# Mutating a nanobody against a thioredoxin-like fold protein

The starting design is a 126-residue nanobody that sits on its target, a thioredoxin-like fold domain-containing protein from Betaproteobacteria, mainly through CDR3.

Target: MALDASVMRAQAKPMVVLYSQAECSWCEEARHYLVPMSTAPASRDHALFRQVNIDSEVTLTDFGGVRTTHRAFARARKVRLTPTVVLYDADGKQLGEAIVGMRLPDFYGQYIINAIEAARSTLKPH

Starting design: EVQLLESGGGLVQAGDSLRLSCAASGRTSSIQSTGWFRQAPGKEREFVAAIVWSGGRTYYADSVKGRFTISRDNAKNTVYLQMNSLKPEDTAIYYCAASPGNLTDDEPIEEDFAYWGQGTQVTVSS

Every structure and outcome here comes from computation, and no affinity has been measured. Residues are numbered sequentially along each chain, and all mutations are in the binder.

In CDR3, Asp105, Asp106 and Asp112 form salt bridges with target Arg71, Arg75 and Arg80, respectively, while Asn102 pairs backbone to backbone with target Thr82. In CDR1, Ser30 rests against target Arg103, and Gln32 against target Trp26.

## Step 1: S29W and G101V

Ser29 in CDR1 grazes target Trp26, and Gly101 in CDR3 grazes target Leu81 and Thr82. If we make S29W and G101V, do we lose affinity?

Result: Yes, predicted affinity falls sharply, and no reliable binding mode emerges. Either larger side chain may lack room. The starting design remains the current lead.

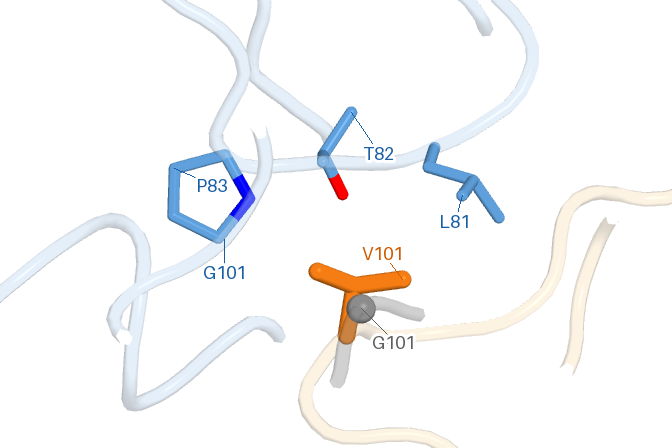
G101V, with the old residue gray, the new one orange, and target Leu81, Thr82 and Pro83 blue. Each close-up shows one of several predicted models, with close polar atoms joined by dashes; a bond that most other predictions lack is treated as absent in the text.

## Step 2: G55N, P100L and N102T

Gly55 in CDR2 has no lasting contact. Pro100 lies against target Arg103, while Asn102 touches target Cys24 and hydrogen-bonds to the backbone of target Glu23 and Thr82. Do G55N, P100L and N102T weaken binding?

Result: No, they strengthen predicted binding, and this becomes the current lead. Asn55 now bonds to the backbone of target Glu23. Thr102 keeps the pairing with target Thr82 and, like binder Arg57, bonds to target Gln21. Binder Thr104 gains a backbone pairing with target Arg80, while Leu100 makes only glancing contact. The wider hydrogen-bond network probably helps, though no single mutation can be credited.

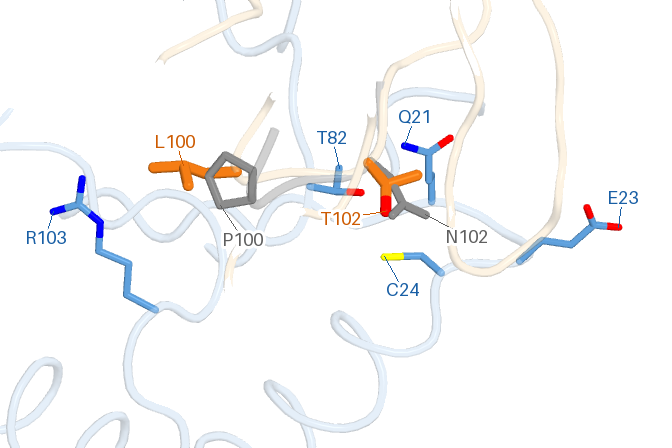
N102T and P100L with target Gln21, Glu23, Cys24, Thr82 and Arg103.

## Step 3: T102F and I109T

Thr102 bonds to target Gln21 and Thr82, and Ile109 in CDR3 leans on target Arg80. In what direction, if any, would T102F and I109T move binding?

Result: Downward, by prediction, so both are dropped. Phe102 meets target Cys24 and Trp26 but loses target Gln21. Thr109 scarcely reaches target Arg80, and binder Ser30 loses its packing. The aromatic contacts apparently do not repay these losses.

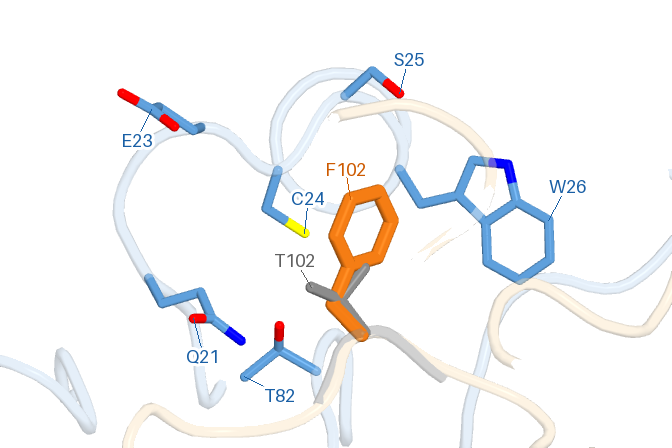
T102F with target Gln21, Cys24, Trp26 and Thr82.

## Step 4: G101Y, D106Y and I109E

Binder Gly101 skims target Leu81 and Thr82, Asp106 pairs with target Arg75, and Ile109 touches target Arg80. What's the binding verdict on G101Y, D106Y and I109E?

Result: Unfavorable, with far weaker predicted binding and no dependable pose. Crowding at binder position 101 and the lost charge at 106 are plausible causes. The current lead stays.

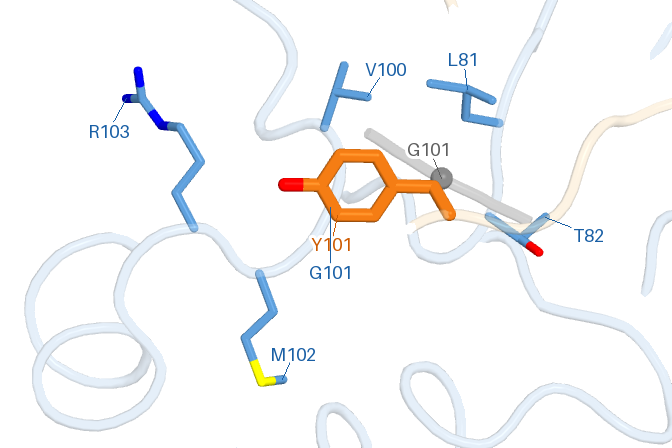
G101Y with target Leu81, Thr82, Val100 and Met102.

## Step 5: T102F, T104V and I109V

Thr102 bonds to target Gln21 and Thr82, while Thr104 and Ile109 rest on target Arg80. Do T102F, T104V and I109V do anything to binding at all?

Result: Yes, they weaken predicted binding and are discarded. Phe102 keeps both bonds and reaches target Cys24 and Trp26, both valines touch target Arg80, and binder Asp106 gains a salt bridge to target Arg71. These contacts do not explain the decline.

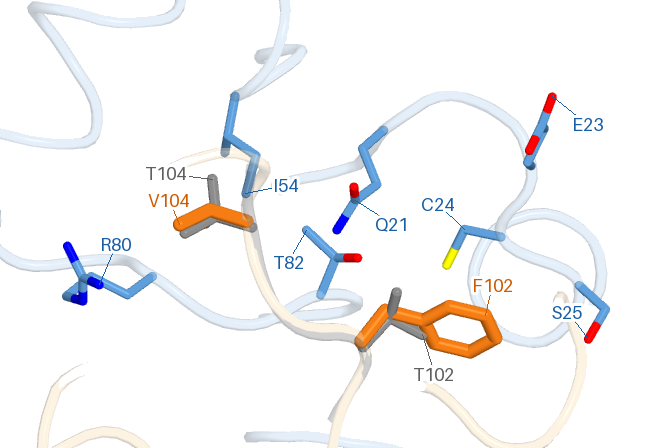
T102F and T104V with target Gln21, Cys24, Ile54, Arg80 and Thr82.

## Step 6: L100H, G101I and L103I

Leu100 brushes target residues 101 to 103, binder Gly101 skims target Leu81 and Thr82, and the Leu103 backbone bonds to target Gln21. Is binding impaired by L100H, G101I and L103I?

Result: Yes, modelled binding is severely impaired, with no convincing placement. Branched isoleucine may not fit where glycine did, although the other mutations could contribute. None is kept.

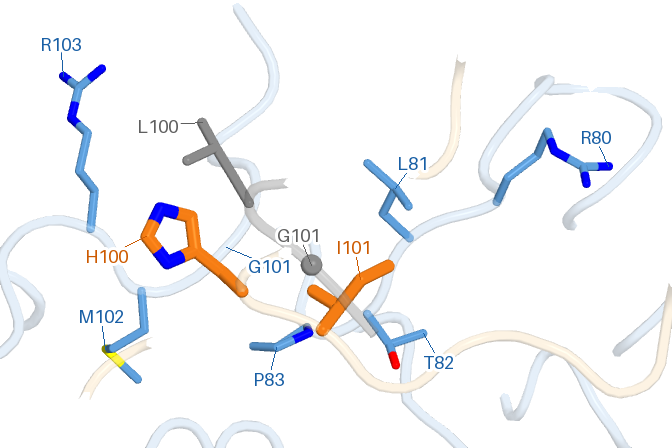
L100H and G101I with target Leu81, Thr82, Met102 and Arg103.

## Step 7: T104A and E107D

Thr104 and Glu107 both hydrogen-bond to target Arg80 through their backbones, and Thr104 also presses against it. If we make T104A and E107D, do we lose affinity?

Result: No, we gain predicted affinity, and both enter the current lead. The backbone bonds survive, and binder Asp106 adds a salt bridge to target Arg80. Smaller neighbours may let that aspartate reach two arginines.

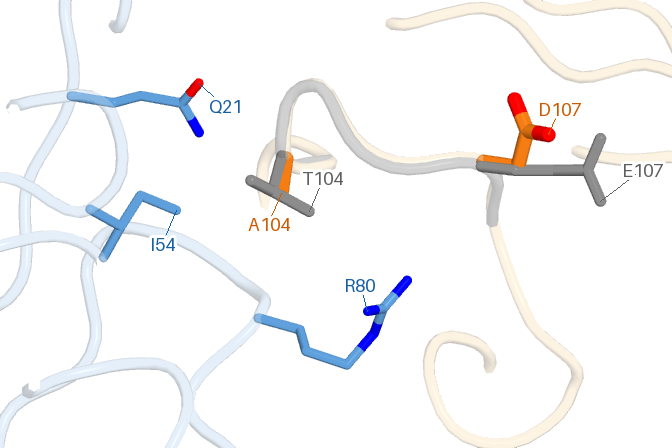
T104A and E107D with target Gln21, Ile54 and Arg80.

## Step 8: W53L and I109L

Trp53 in CDR2 has no persistent target contact, and Ile109 sits against target Arg80. Do W53L and I109L weaken binding?

Result: No, they are predicted to strengthen it, and both join the current lead. Leu53 also lacks a steady contact, while Leu109 and now binder Glu111 lie against target Arg80. A better fit around that arginine is plausible, but an indirect effect of Leu53 cannot be excluded.

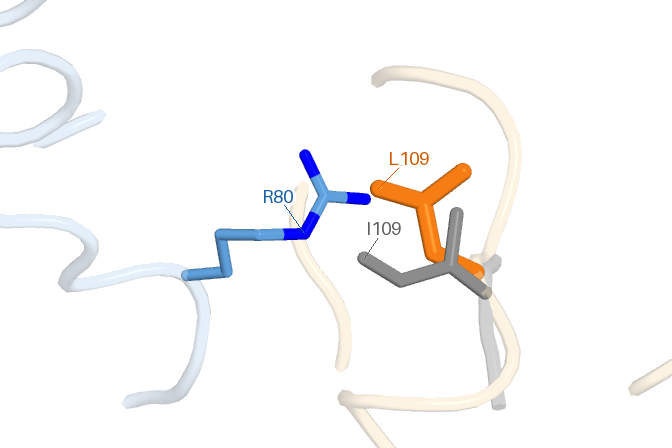
I109L with target Arg80.

## Step 9: L100F, D105S and D106T

Leu100 grazes target Val100 and Gly101. Asp105 pairs with target Arg71, and Asp106 with target Arg75 and Arg80. Which way, if any, would L100F, D105S and D106T move binding?

Result: Steeply downward in the prediction, so the current lead stands. Phe100 reaches target Arg103, but Ser105 and Thr106 hardly engage the target. Removing two negative charges facing arginines is the likely cost.

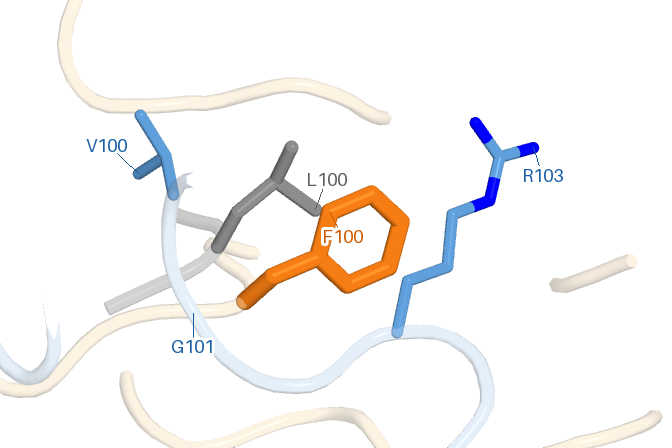
L100F with target Val100, Gly101 and Arg103.

## Step 10: S30E and S99L

Ser30 lightly touches target Arg103, and Ser99 in CDR3 brushes target Leu81. What's the binding verdict on S30E and S99L?

Result: Unfavorable, as expected binding is much weaker, and neither is kept. With no trustworthy pose, contacts offer no explanation, though leucine might crowd the base of CDR3.

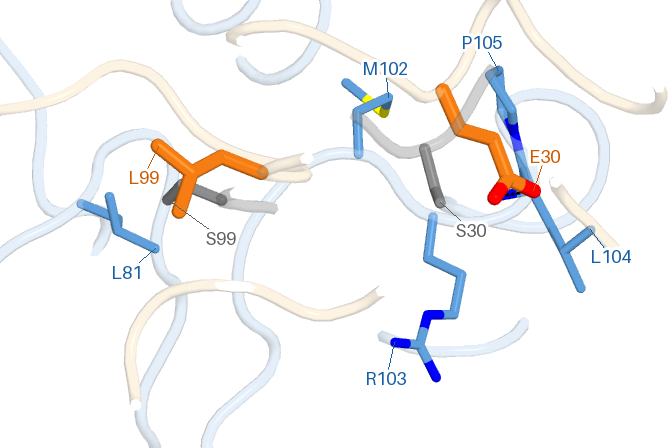
S30E and S99L with target Leu81, Arg103 and Leu104.

## Step 11: Q32I and D112W

Gln32 rests on target Trp26. Asp112 lies against target Leu81 and forms a salt bridge with target Arg80. Do Q32I and D112W affect binding at all?

Result: Yes, they greatly weaken predicted binding and are dropped. No credible complex forms, perhaps because tryptophan replaces a small, charged partner with neutral bulk.

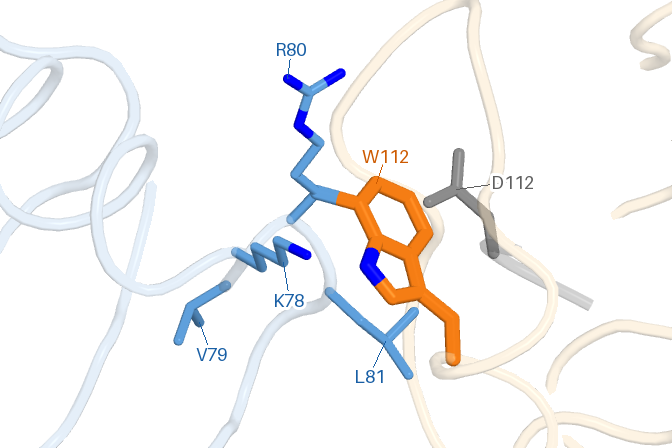
D112W with target Lys78, Val79, Arg80 and Leu81.

## Step 12: R27P and L109F

Arg27 in CDR1 touches target Leu104, and Leu109 touches target Arg80. Is binding impaired by R27P and L109F?

Result: Yes, computed binding is impaired, and the current lead holds. Pro27 loses contact, while Phe109 stays on target Arg80. Binder Ser30 and Ala104 gain packing, but Asp105 loses its bridge to target Arg71, and Asp106 and Asp107 lose their bonds to target Arg80. The larger ring may displace this acidic stretch.

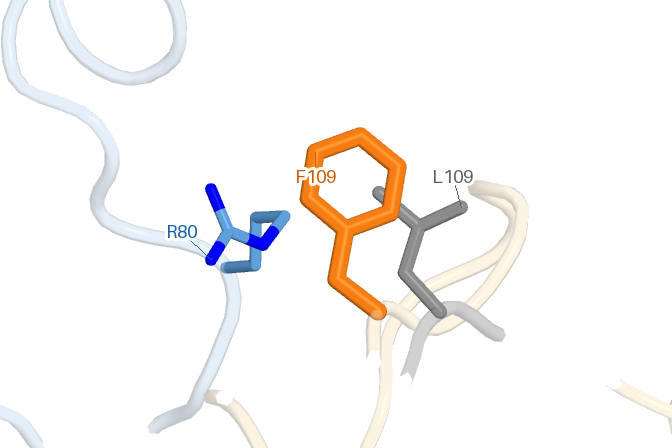
L109F with target Arg80.

## Step 13: L100G and G101Y

Leu100 skims target Val100 and Gly101, while the binder's own Gly101 skims target Leu81 and Thr82. If we make L100G and G101Y, do we lose affinity?

Result: Yes, predicted affinity plunges, with no reliable pose, and both are discarded. A glycine next door apparently cannot substitute for the space or backbone freedom of binder Gly101.

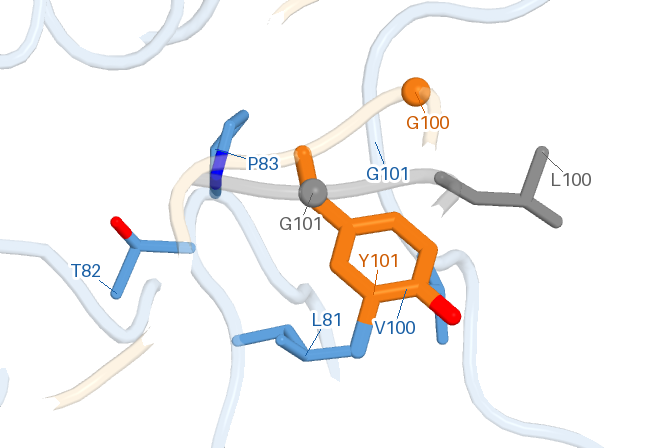
G101Y and L100G with target Leu81, Thr82, Val100 and Gly101.

## Step 14: L103R and D106I

The Leu103 backbone bonds to target Gln21, and Asp106 bridges target Arg75 and Arg80. Do L103R and D106I weaken binding?

Result: Yes, drastically in the model, which finds no settled placement. Adding a positive charge and removing a negative one probably suits this arginine-rich surface poorly. Neither is kept.

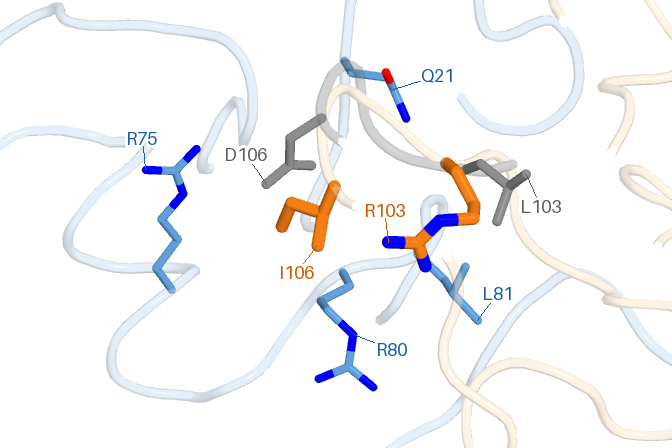
L103R and D106I with target Gln21, Arg75, Arg80 and Leu81.

## Step 15: A104T and D112N

Ala104 pairs with the backbone of target Arg80, and Asp112 with its charged side chain. In what direction, if any, would A104T and D112N move binding?

Result: Far downward, by prediction, leaving the current lead unchanged. Thr104 keeps the backbone bond and adds packing against target Ile54 and Arg80. Asn112 touches only target Leu81, and target Arg80 loses its salt bridges to binder positions 106 and 112. Since earlier leads tolerate Thr104, the missing charge is the likelier cause.

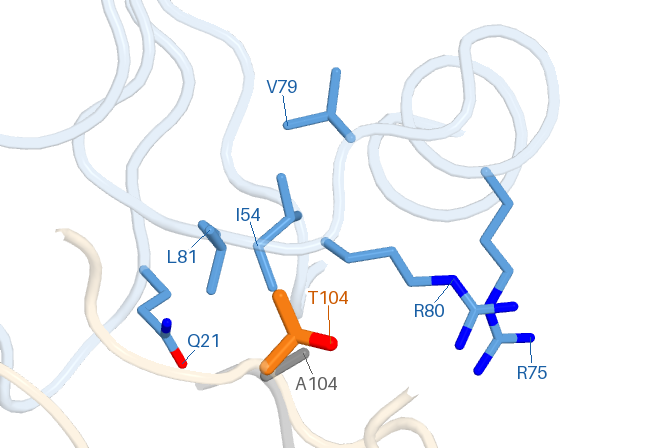
A104T with target Gln21, Ile54, Arg75 and Arg80.

## Step 16: T102S and D112Y

Thr102 bonds to target Gln21 and Thr82, and Asp112 pairs with target Arg80. What's the binding verdict on T102S and D112Y?

Result: Unfavorable, with much weaker predicted binding and no dependable pose, so both are dropped. Serine could make the same backbone bonds, which points tentatively to the bulky, uncharged tyrosine.

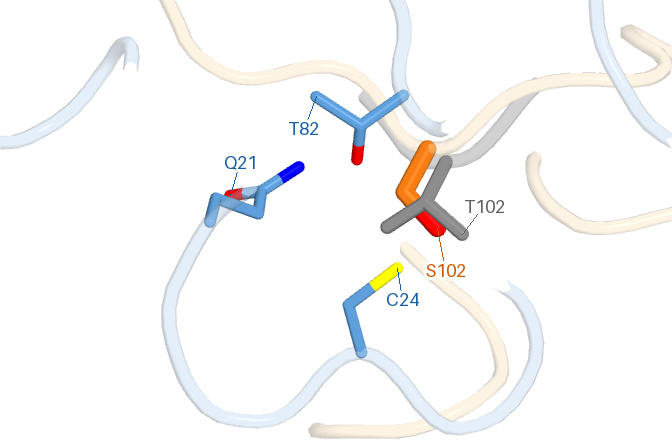
T102S with target Gln21, Cys24 and Thr82.

## Step 17: L103M and D105G

Leu103 bonds through its backbone to target Gln21, and Asp105 pairs with target Arg71. Do L103M and D105G do anything to binding?

Result: Yes, they weaken predicted binding greatly, and neither is kept. Met103 preserves its bond, but Gly105 loses contact, and target Arg80 loses its bridge to binder Asp106 and its packing with binder Glu111. Glycine removes a charge and may also loosen the loop.

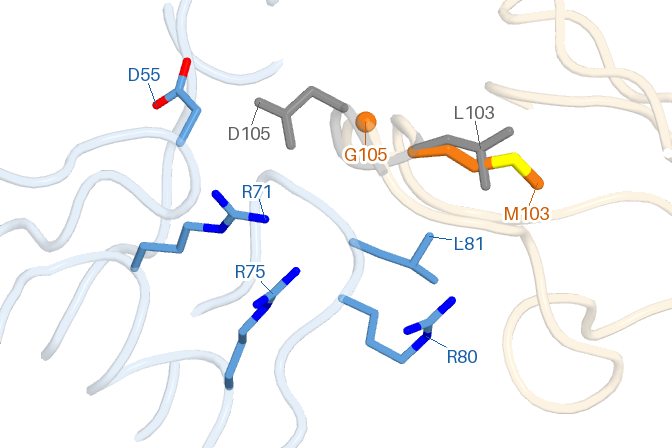
L103M and D105G with target Arg71, Arg75 and Arg80.

## The final design and what the target favors

The best design comes from step 8 and carries W53L, G55N, P100L, N102T, T104A, E107D and I109L. It has a confidently modelled interface and is predicted to bind far better than the start.

Final design: EVQLLESGGGLVQAGDSLRLSCAASGRTSSIQSTGWFRQAPGKEREFVAAIVLSNGRTYYADSVKGRFTISRDNAKNTVYLQMNSLKPEDTAIYYCAASLGTLADDDPLEEDFAYWGQGTQVTVSS

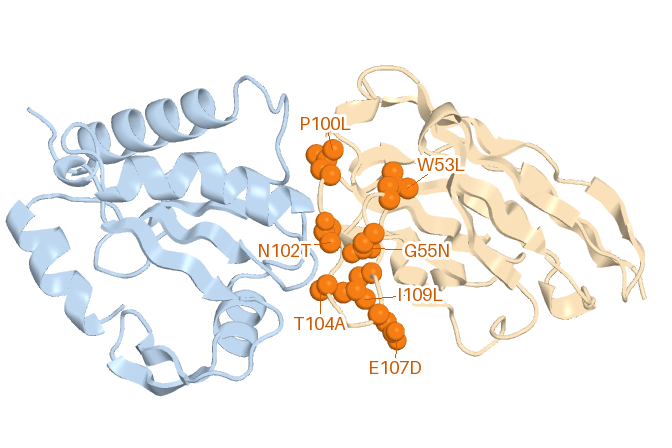
The final complex, with the target pale blue, the binder pale orange, and side chains that differ from the start as orange spheres.

The predictions favor an acidic CDR3, with Asp105, Asp106 and Asp112 facing target Arg71, Arg75 and Arg80. They also favor backbone hydrogen bonds from binder positions 102, 103, 104 and 107 to target Gln21, Thr82 and Arg80, supported by polar Asn55 and Arg57 in CDR2. The preferred binder has compact Thr102, Ala104 and Asp107, with aliphatic Leu109 against target Arg80.

Mutations always come in groups here, so preferences at single positions are inferences. Even so, every design that replaces binder Gly101 or one of the three salt-bridging aspartates is predicted to bind far worse, and those with phenylalanine at 102 or 109 also lose ground. The predictions favor keeping that glycine and those charges, and avoiding aromatic bulk at 102 and 109.